# A Nanobody Against a DUF370 Domain-Containing Protein

The target is a DUF370 domain-containing protein from Thermoactinomycetaceae.

Target sequence: MFVHLGGNKMIRTRDVIAILDASSPHIFPFVDRARREGRYVVIAPRDVKSIIVTDTLVYASPISSHTLMKRASEGPDRLLRSRRLPGSDQESRE

Starting nanobody: DVQLQASGGGSVQAGGSLRLSCVASQNISTLFWPGWYRQVPGSQRERVALILDEAILYAGSVEGRFTISRDNAKNSIYLQMNNLKPEDSAVYYCRAALNGGYWGQGTQVTVSS

Co-folded model of the target and the binder:
Amino acid sequence: MFVHLGGNKMIRTRDVIAILDASSPHIFPFVDRARREGRYVVIAPRDVKSIIVTDTLVYASPISSHTLMKRASEGPDRLLRSRRLPGSDQESRE
Amino acid sequence: DVQLQASGGGSVQAGGSLRLSCVASQNISTLFWPGWYRQVPGSQRERVALILDEAILYAGSVEGRFTISRDNAKNSIYLQMNNLKPEDSAVYYCRAALNGGYWGQGTQVTVSS
Repeated sequence: MFVHLGGNKMIRTRDVIAILDASSPHIFPFVDRARREGRYVVIAPRDVKSIIVTDTLVYASPISSHTLMKRASEGPDRLLRSRRLPGSDQESRE
Repeated sequence: DVQLQASGGGSVQAGGSLRLSCVASQNISTLFWPGWYRQVPGSQRERVALILDEAILYAGSVEGRFTISRDNAKNSIYLQMNNLKPEDSAVYYCRAALNGGYWGQGTQVTVSS
């Protein structure tokens, strides 16, 4: 089964580790390292909304993570989910 | 090639805790996606938890119960497993992406009800 990432790019659903919101700051170092090491594939040059992590490559897609998760989901236990940012939860405050 | 050796498995009753350790043969900070996997006999290996630099990812079935962590000085990653369930019984492996086909021996975790 394949998932369409936008443009003409399709990848196998089983190769997908996670589908992340591109605006999440905690993934920026990971994306930067993927780019530096030649593992970053941009589907469209503008308006990146999601980051799709696989065992080999990282894709930047103009389609939202919510939409892609609907397309790719075989069940919640197949995709890994990112931990929420500490600031958004305010768990460590007084 | 990077060698990753998992240890710390054992037998516990449901609701118990275990802490798994994984030691890498080289600087763990250079590894891509270091993390934990598990396999029940007769099934495919499944992803449990991964570290993507500053981002941490969990399988939904273990979120809130398992915590992955890293100690770069000891070239180690850990998996703290709390509130264990019989469904968590498996051989646990640690691996990084692009580590070829090597999985190592893993460590057995057995949770009895």

Every structure here, and the direction of every change in binding, is a computed prediction that no measurement has confirmed.

## 1. L52->M and D53->W

With L52->M and D53->W in place, the binder appears to match the starting nanobody, which remains the current lead. Both residues sit in CDR2. L52 packs on the target's F30 and V53, and M52 keeps only F30. D53 forms a salt bridge with the target's R33; W53 gives that up and spreads over F30, R33, A34 and E37. The broad aromatic contact may roughly repay the lost charge pairing.

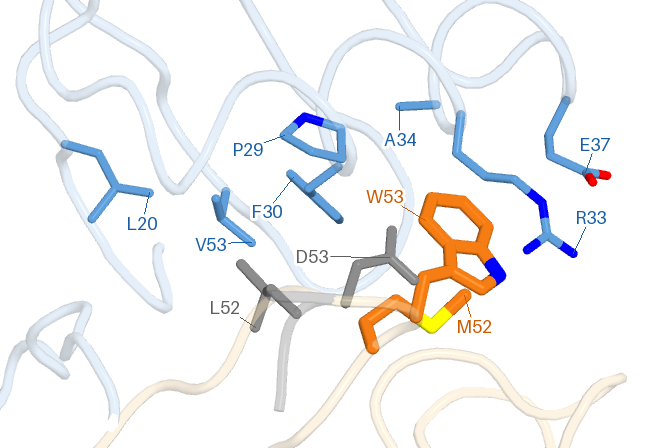
Close-up of L52->M and D53->W near the target's F30, R33 and E37, with the old side chains gray, the new ones orange and the target's residues blue. In every panel, a dashed line is a polar contact in that particular model; a bond that most other predictions lack is treated as absent in the text.

## 2. D53->E and L57->I

The mutant carrying D53->E and L57->I is classed, by prediction, as affinity-neutral, and the current lead is unchanged. In CDR2, E53 keeps the salt bridge with the target's R33 and adds packing on P29. L57, which packs on the target's A18, L80, R81 and S82, does worse as isoleucine, making only slight contact with A18 and L20. A gain at one position and a loss at the other may cancel, though the pair cannot separate them.

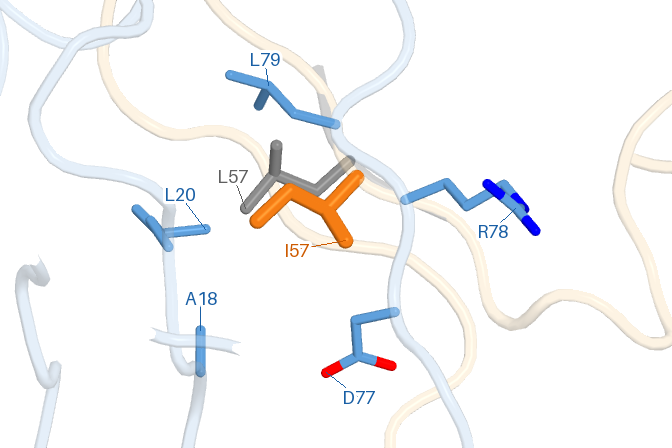
Close-up of L57->I near the target's A18 and L20, with the old binder laid onto the new pose.

## 3. A55->L and Y58->L

What A55->L and Y58->L do, basically, is boost predicted binding, and both are carried forward in the new current lead. A55, in CDR2, only grazes the target's H26 and I27, whereas L55 packs on both and on F30. At position 58 the contact is a backbone-to-backbone hydrogen bond with the target's R81, and it survives the change. The larger nonpolar side chain at 55 is the likelier source of the gain, but the two changes are not tested apart.

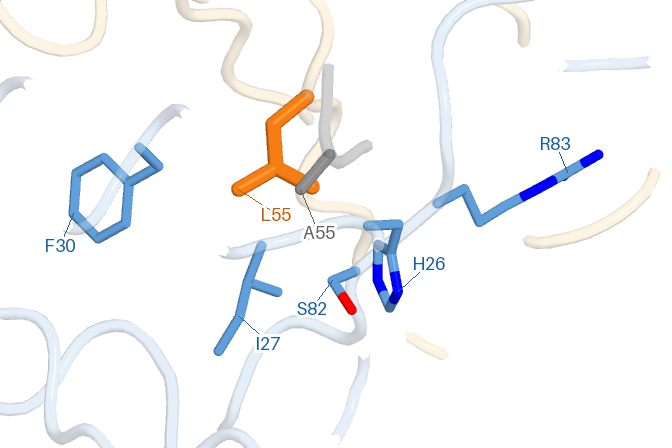
Close-up of A55->L near the target's H26, I27 and F30.

## 4. F32->Y and D53->E

The F32->Y, D53->E mutant should bind the target more avidly than the current lead, and it takes over that role with both changes kept. In CDR1, F32 packs on the target's F30, R39, D55 and T56. Y32 gives up F30 but adds a side-chain hydrogen bond to the backbone of T54. In CDR2, E53 retains the salt bridge with the target's R33 and now also packs on P29 and F30. Tyrosine's hydroxyl, which phenylalanine lacks, plausibly contributes, though the share due to E53 is unknown.

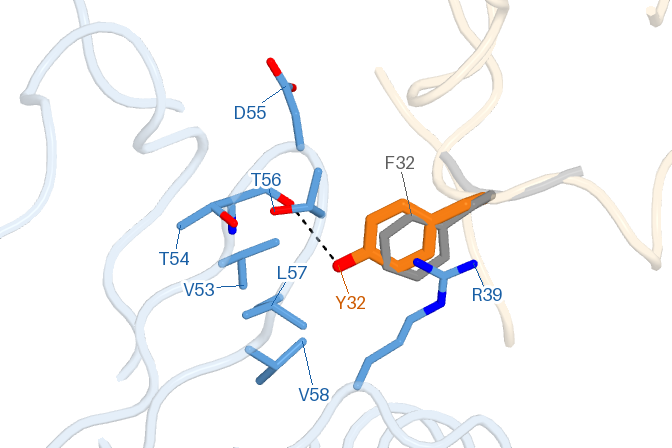
Close-up of F32->Y near the target's R39, T54, D55 and T56.

## 5. S29->P and L52->V

With S29->P and L52->V in place, the binder appears to underperform the current lead, which stays as it was. In CDR1, the backbone of S29 hydrogen-bonds to the target's R33; P29 has no steady contact, and the similar bond from L31 disappears too. In CDR2, V52 holds the target's F30 but loses R33. Y32 also shifts its hydrogen bond from the backbone of T54 to that of D55. Proline's limited capacity for backbone hydrogen bonding probably accounts for part of the loss.

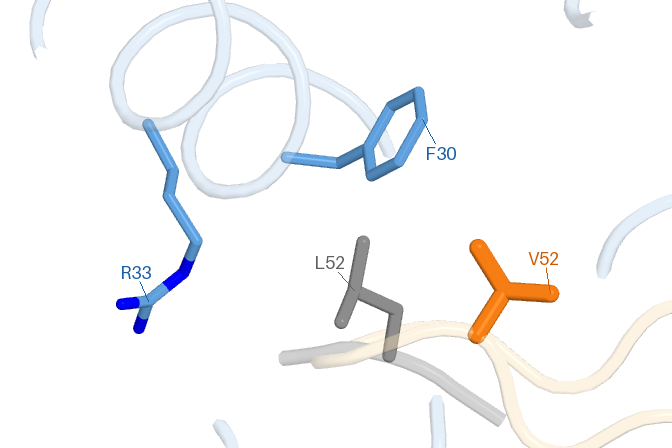
Close-up of L52->V near the target's F30 and R33.

## 6. Y32->V and L55->I

The mutant carrying Y32->V and L55->I is classed, by prediction, as affinity-reducing, so neither change is kept. Y32 packs on the target's R39, D55 and T56 and hydrogen-bonds to the backbone of T54. V32 makes only faint contact with R33, E37 and R39. In CDR2, I55 still packs on the target's H26 and I27 but no longer reaches F30. Valine is smaller and has no polar group, which may explain much of the deficit at position 32.

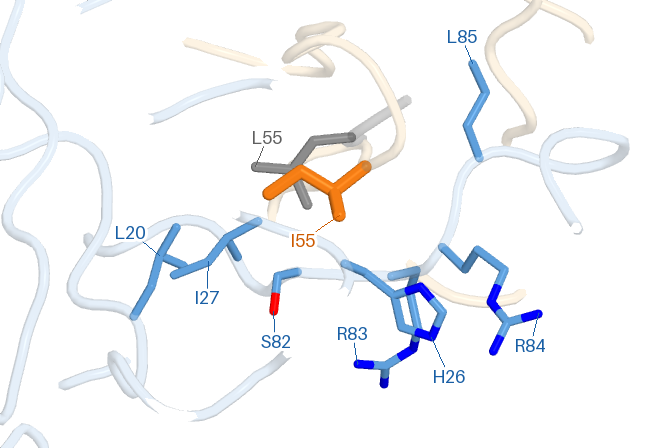
Close-up of L55->I near the target's H26 and I27.

## 7. T30->I, Y32->R, E53->I and L55->M

What T30->I, Y32->R, E53->I and L55->M do, basically, is reduce predicted binding, and by a large margin; the current lead stands. M55 keeps the contacts of L55 with the target's H26, I27 and F30. I53 still packs on F30 and R33 but has no charge to pair with R33. R32 sits close to the target's R39, a like charge, while hydrogen-bonding to the backbone of D55. The whole pose shifts, and the salt bridge between the binder's R47 and the target's D55 is lost. Unfavorable charge at positions 32 and 53 is a reasonable suspect.

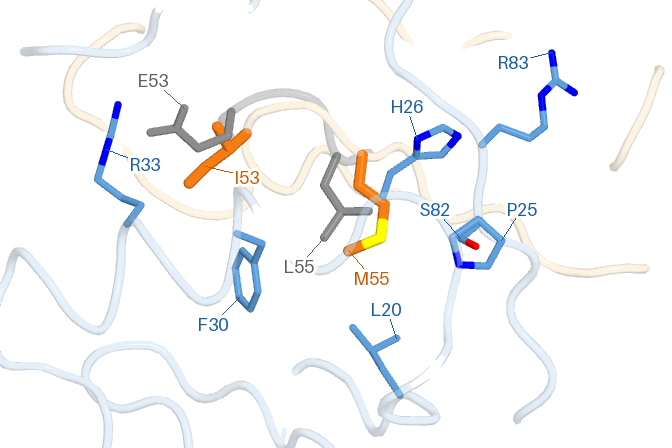
Close-up of E53->I and L55->M near the target's H26, F30 and R33.

## 8. I51->T, L55->Y, I56->L and L58->A

The I51->T, L55->Y, I56->L, L58->A mutant should bind the target far less avidly than the current lead, which is retained. All four changes lie in CDR2. Y55 actually gains contacts, packing on the target's L20 as well as H26, I27 and F30, and hydrogen-bonding to S24. Around the target's L85 the picture reverses: T51 loses its contact there, L56 no longer packs on it, and E54 drops its backbone hydrogen bond to it. Positions 56 and 58 keep their backbone bonds with R83 and R81. Threonine, more polar than isoleucine, may suit L85 poorly.

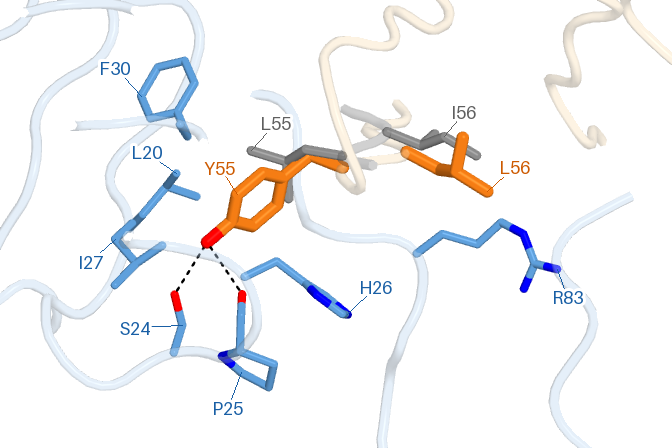
Close-up of L55->Y and I56->L near the target's L20, S24, H26 and R83.

## 9. Y32->L and L58->Y

With Y32->L and L58->Y in place, the binder appears to underperform the current lead badly, and the lead is unchanged. L32 merely brushes the target's R39, losing D55, T56 and the hydrogen bond to the backbone of T54. Y58, a return to the starting residue, keeps its backbone bond with the target's R81 and adds packing on R83. Backbone hydrogen bonds from S29 and L31 to the target's R33 also vanish. The missing hydroxyl at 32 fits the decline, but cannot be shown to cause all of it.

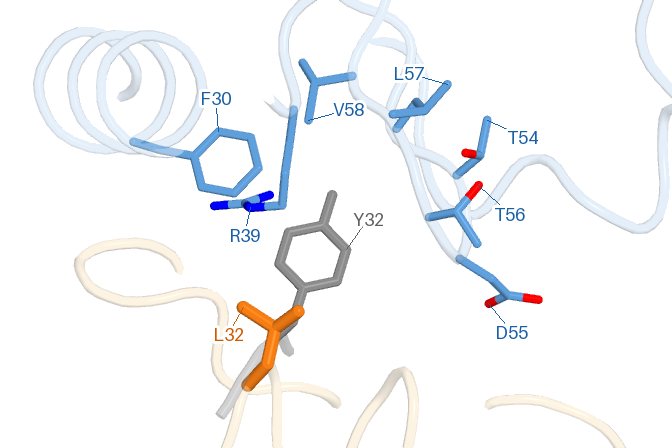
Close-up of Y32->L near the target's R39, T54, D55 and T56.

## 10. L50->W, L57->F, L58->F and L98->S

The mutant carrying L50->W, L57->F, L58->F and L98->S is classed, by prediction, as strongly affinity-reducing, and the current lead holds. In CDR2, W50 still packs on the target's I17 and L80, F57 gains L20 alongside A18, L80 and S82, and F58 keeps its backbone bond with R81. In CDR3, L98 packs on the target's D55 and T56, while S98 has no steady contact. Serine's small size may explain that gap, but the contacts do not account for so large a fall.

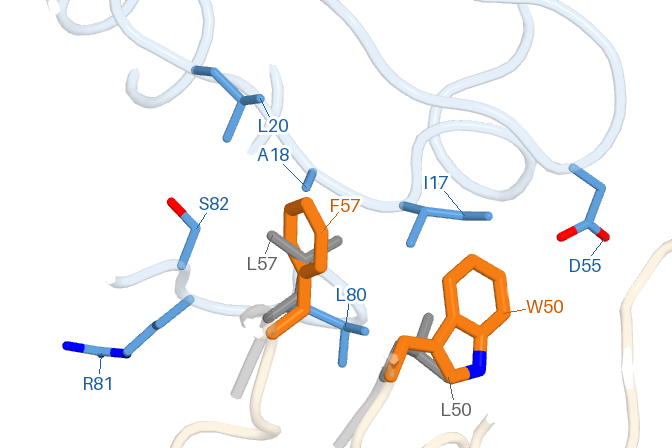
Close-up of L50->W and L57->F near the target's I17, A18, L20 and L80.

## 11. L31->F, I56->V, L58->A and L98->W

What L31->F, I56->V, L58->A and L98->W do, basically, is leave predicted binding as it was, and the current lead is not replaced. F31 preserves the backbone hydrogen bond to the target's R33, and A58 preserves the one with R81. V56 keeps its backbone bond with R83 and its packing on L85, losing only the side-chain contact with R83. W98 barely meets D55, where L98 packs on both D55 and T56. The surviving backbone bonds may help these changes pass without a net cost.

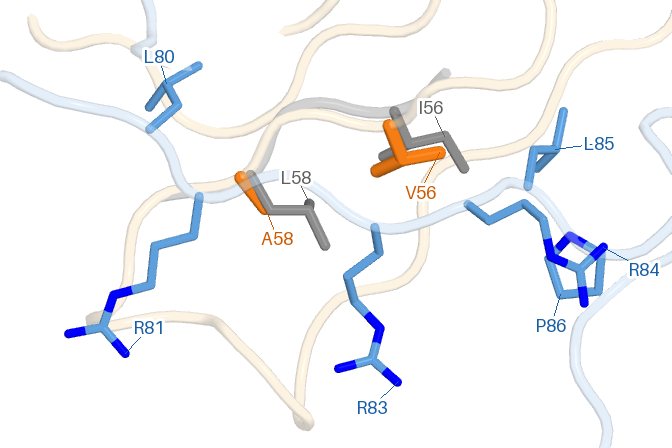
Close-up of I56->V and L58->A near the target's R81, R83 and L85.

## 12. Y32->L and L58->K

The Y32->L, L58->K mutant should bind the target less avidly than the current lead, which carries on unaltered. L32 packs on the target's R39 but loses D55, T56 and the hydrogen bond to the backbone of T54. K58 keeps the backbone bond with the target's R81, and its side chain finds no new partner. As leucine cannot hydrogen-bond through its side chain, position 32 offers the more visible explanation.

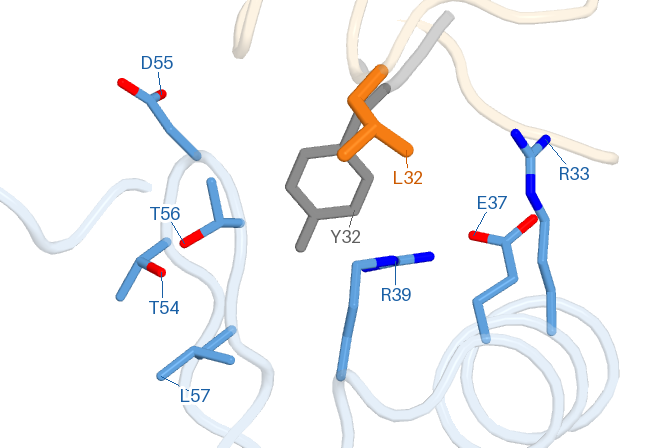
Close-up of Y32->L near the target's R39, T54, D55 and T56.

## 13. Y32->R, L50->G, L52->I and L98->Y

With Y32->R, L50->G, L52->I and L98->Y in place, the binder appears to fall far short of the current lead, which remains. The model does not settle on a trustworthy arrangement, so no new contacts can be read. In the lead, Y32 meets the target's R39, D55, T56 and the backbone of T54; L50 packs on I17 and L80; L52 on F30 and R33; and L98 on D55 and T56. Glycine has no side chain with which to replace L50's packing, a likely but unproven contribution.

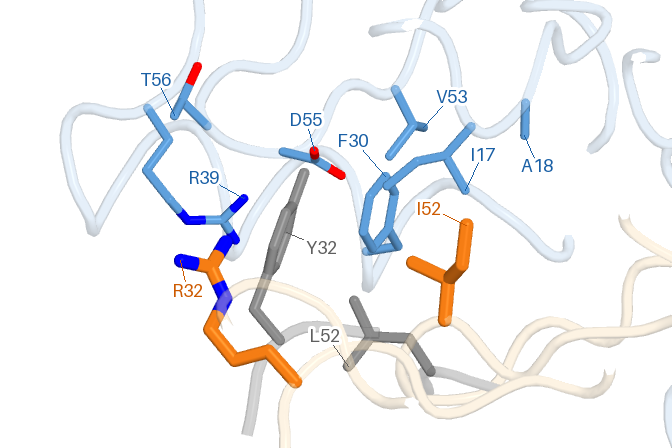
Close-up of Y32->R and L52->I near the target's F30, R39, D55 and T56.

## 14. L55->N and L58->Q

The mutant carrying L55->N and L58->Q is classed, by prediction, as affinity-reducing, and the current lead is kept. N55 hydrogen-bonds to the backbone of the target's H26 and packs on H26 and F30, but loses I27. Q58 retains the backbone bond with the target's R81 and adds packing on R83. Asparagine's polarity probably suits the nonpolar surface of I27 and F30 less well than leucine does.

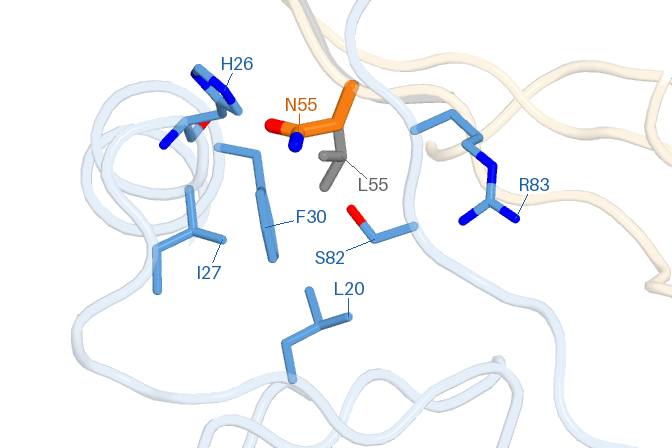
Close-up of L55->N near the target's H26, I27 and F30.

## 15. L50->S and L55->Y

What L50->S and L55->Y do, basically, is reduce predicted binding severely, leaving the current lead in place. Again the computed pose is too uncertain to supply contacts. What is at stake is clear from the lead: L50 packs on the target's I17 and L80, and L55 on H26, I27 and F30. Serine is small and polar, a doubtful replacement beside I17 and L80, though the role of Y55 cannot be separated.

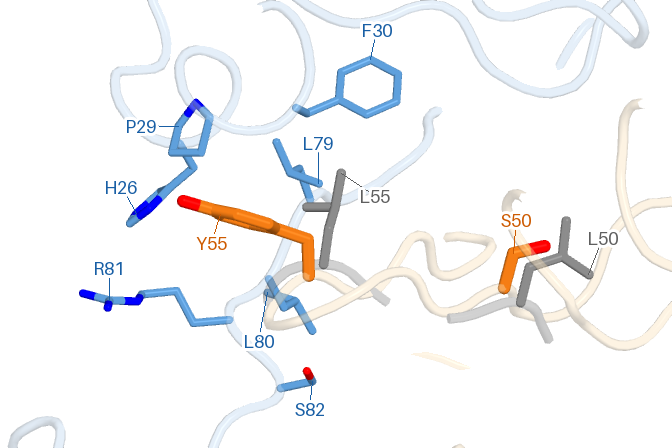
Close-up of L50->S and L55->Y near the target's H26, F30 and L80.

## 16. L55->F and L57->F

The L55->F, L57->F mutant should bind the target far less avidly than the current lead, which survives intact. F55 keeps the target's H26 and F30 but loses I27. F57 holds A18, L80 and S82 and adds I17. Elsewhere, Y32 loses its hydrogen bond to the backbone of T54 and its packing on D55, and E53 loses P29. Two bulkier aromatic rings may be hard to fit without disturbing these neighbors.

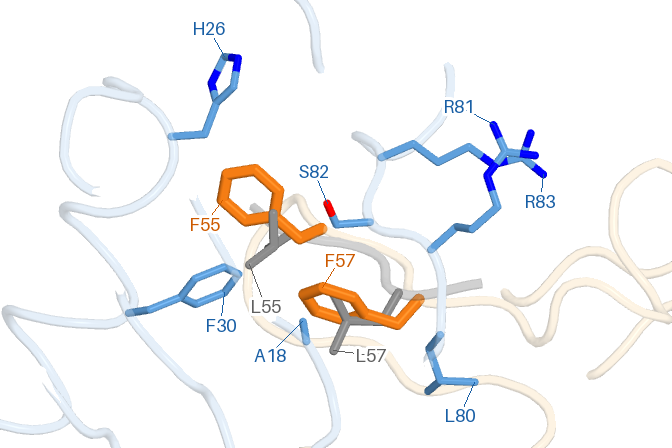
Close-up of L55->F and L57->F near the target's A18, H26, F30 and L80.

## 17. T30->S, L31->F, E54->L and G101->A

With T30->S, L31->F, E54->L and G101->A in place, the binder appears to outbind the current lead, and all four changes are carried forward. In CDR1, S30 gains a backbone hydrogen bond to the target's R33, where T30 has only slight contact; F31 keeps the backbone bond L31 already makes. In CDR2, L54 exchanges packing on the target's S88 for packing on P29, and keeps its backbone bond with L85. A101, in CDR3, touches nothing steadily, as G101 did before it. Leucine's nonpolar side chain is a sensible match for P29, but the gain cannot be assigned to any single change.

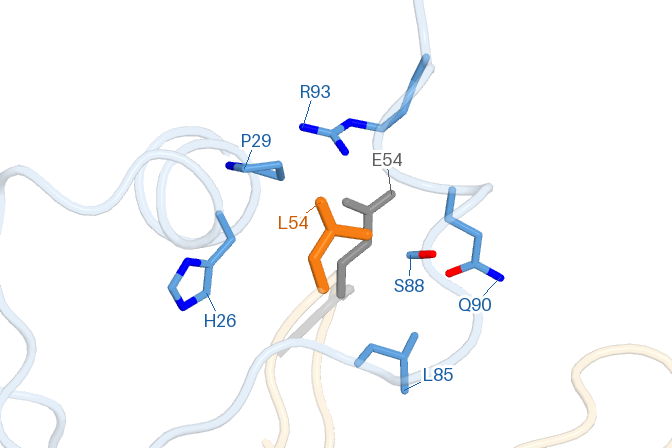
Close-up of E54->L near the target's P29, L85 and S88.

## The best design

The last mutant is the best overall, and is predicted to bind far better than the starting nanobody. It carries T30->S, L31->F, F32->Y, D53->E, E54->L, A55->L, Y58->L and G101->A.

Final nanobody: DVQLQASGGGSVQAGGSLRLSCVASQNISSFYWPGWYRQVPGSQRERVALILELLILLAGSVEGRFTISRDNAKNSIYLQMNNLKPEDSAVYYCRAALNGAYWGQGTQVTVSS

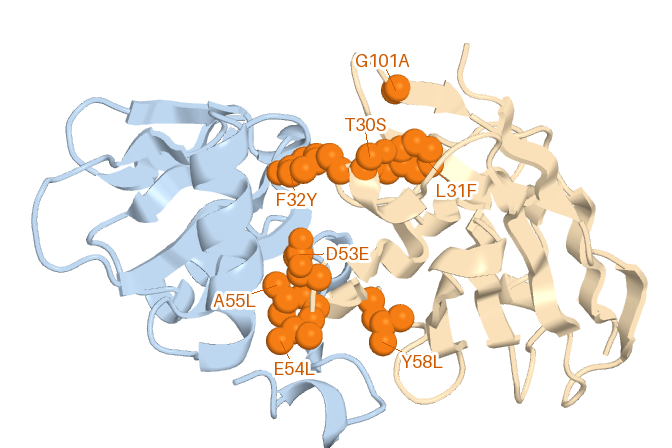
The whole final complex, with the target pale blue, the binder pale orange and the side chains that differ from the start shown as orange spheres.

## What this target wants from a binder

The predictions favor a nonpolar CDR2 surface flanked by well-placed polar contacts. Position 55 favors leucine, against the target's H26, I27 and F30: mutants with isoleucine, methionine, asparagine, tyrosine or phenylalanine there all fall behind, though always with other changes present. Position 50 also favors leucine, facing I17 and L80; tryptophan, glycine and serine appear only in mutants that fare far worse. At 57, leucine is the safest choice, since phenylalanine twice accompanies large losses, while isoleucine passes in a neutral pair.

Position 32 favors tyrosine, which combines packing with a hydrogen bond to the backbone of T54. Valine, leucine and arginine all accompany losses, and arginine also brings positive charge towards R39. Position 53 favors an acid to pair with R33, ideally glutamate; tryptophan is tolerated in one neutral pair, whereas isoleucine appears in a much weaker mutant.

Position 58 works chiefly through its backbone bond with R81, which persists in every variant with a readable pose, so its side chain looks less critical. The backbone bonds of CDR1 to R33 also merit protection, and proline at 29 is best avoided. Above all, the predictions advise against trading a side chain that already fits for one that is merely larger or makes more contacts: several such mutants are expected to bind worse.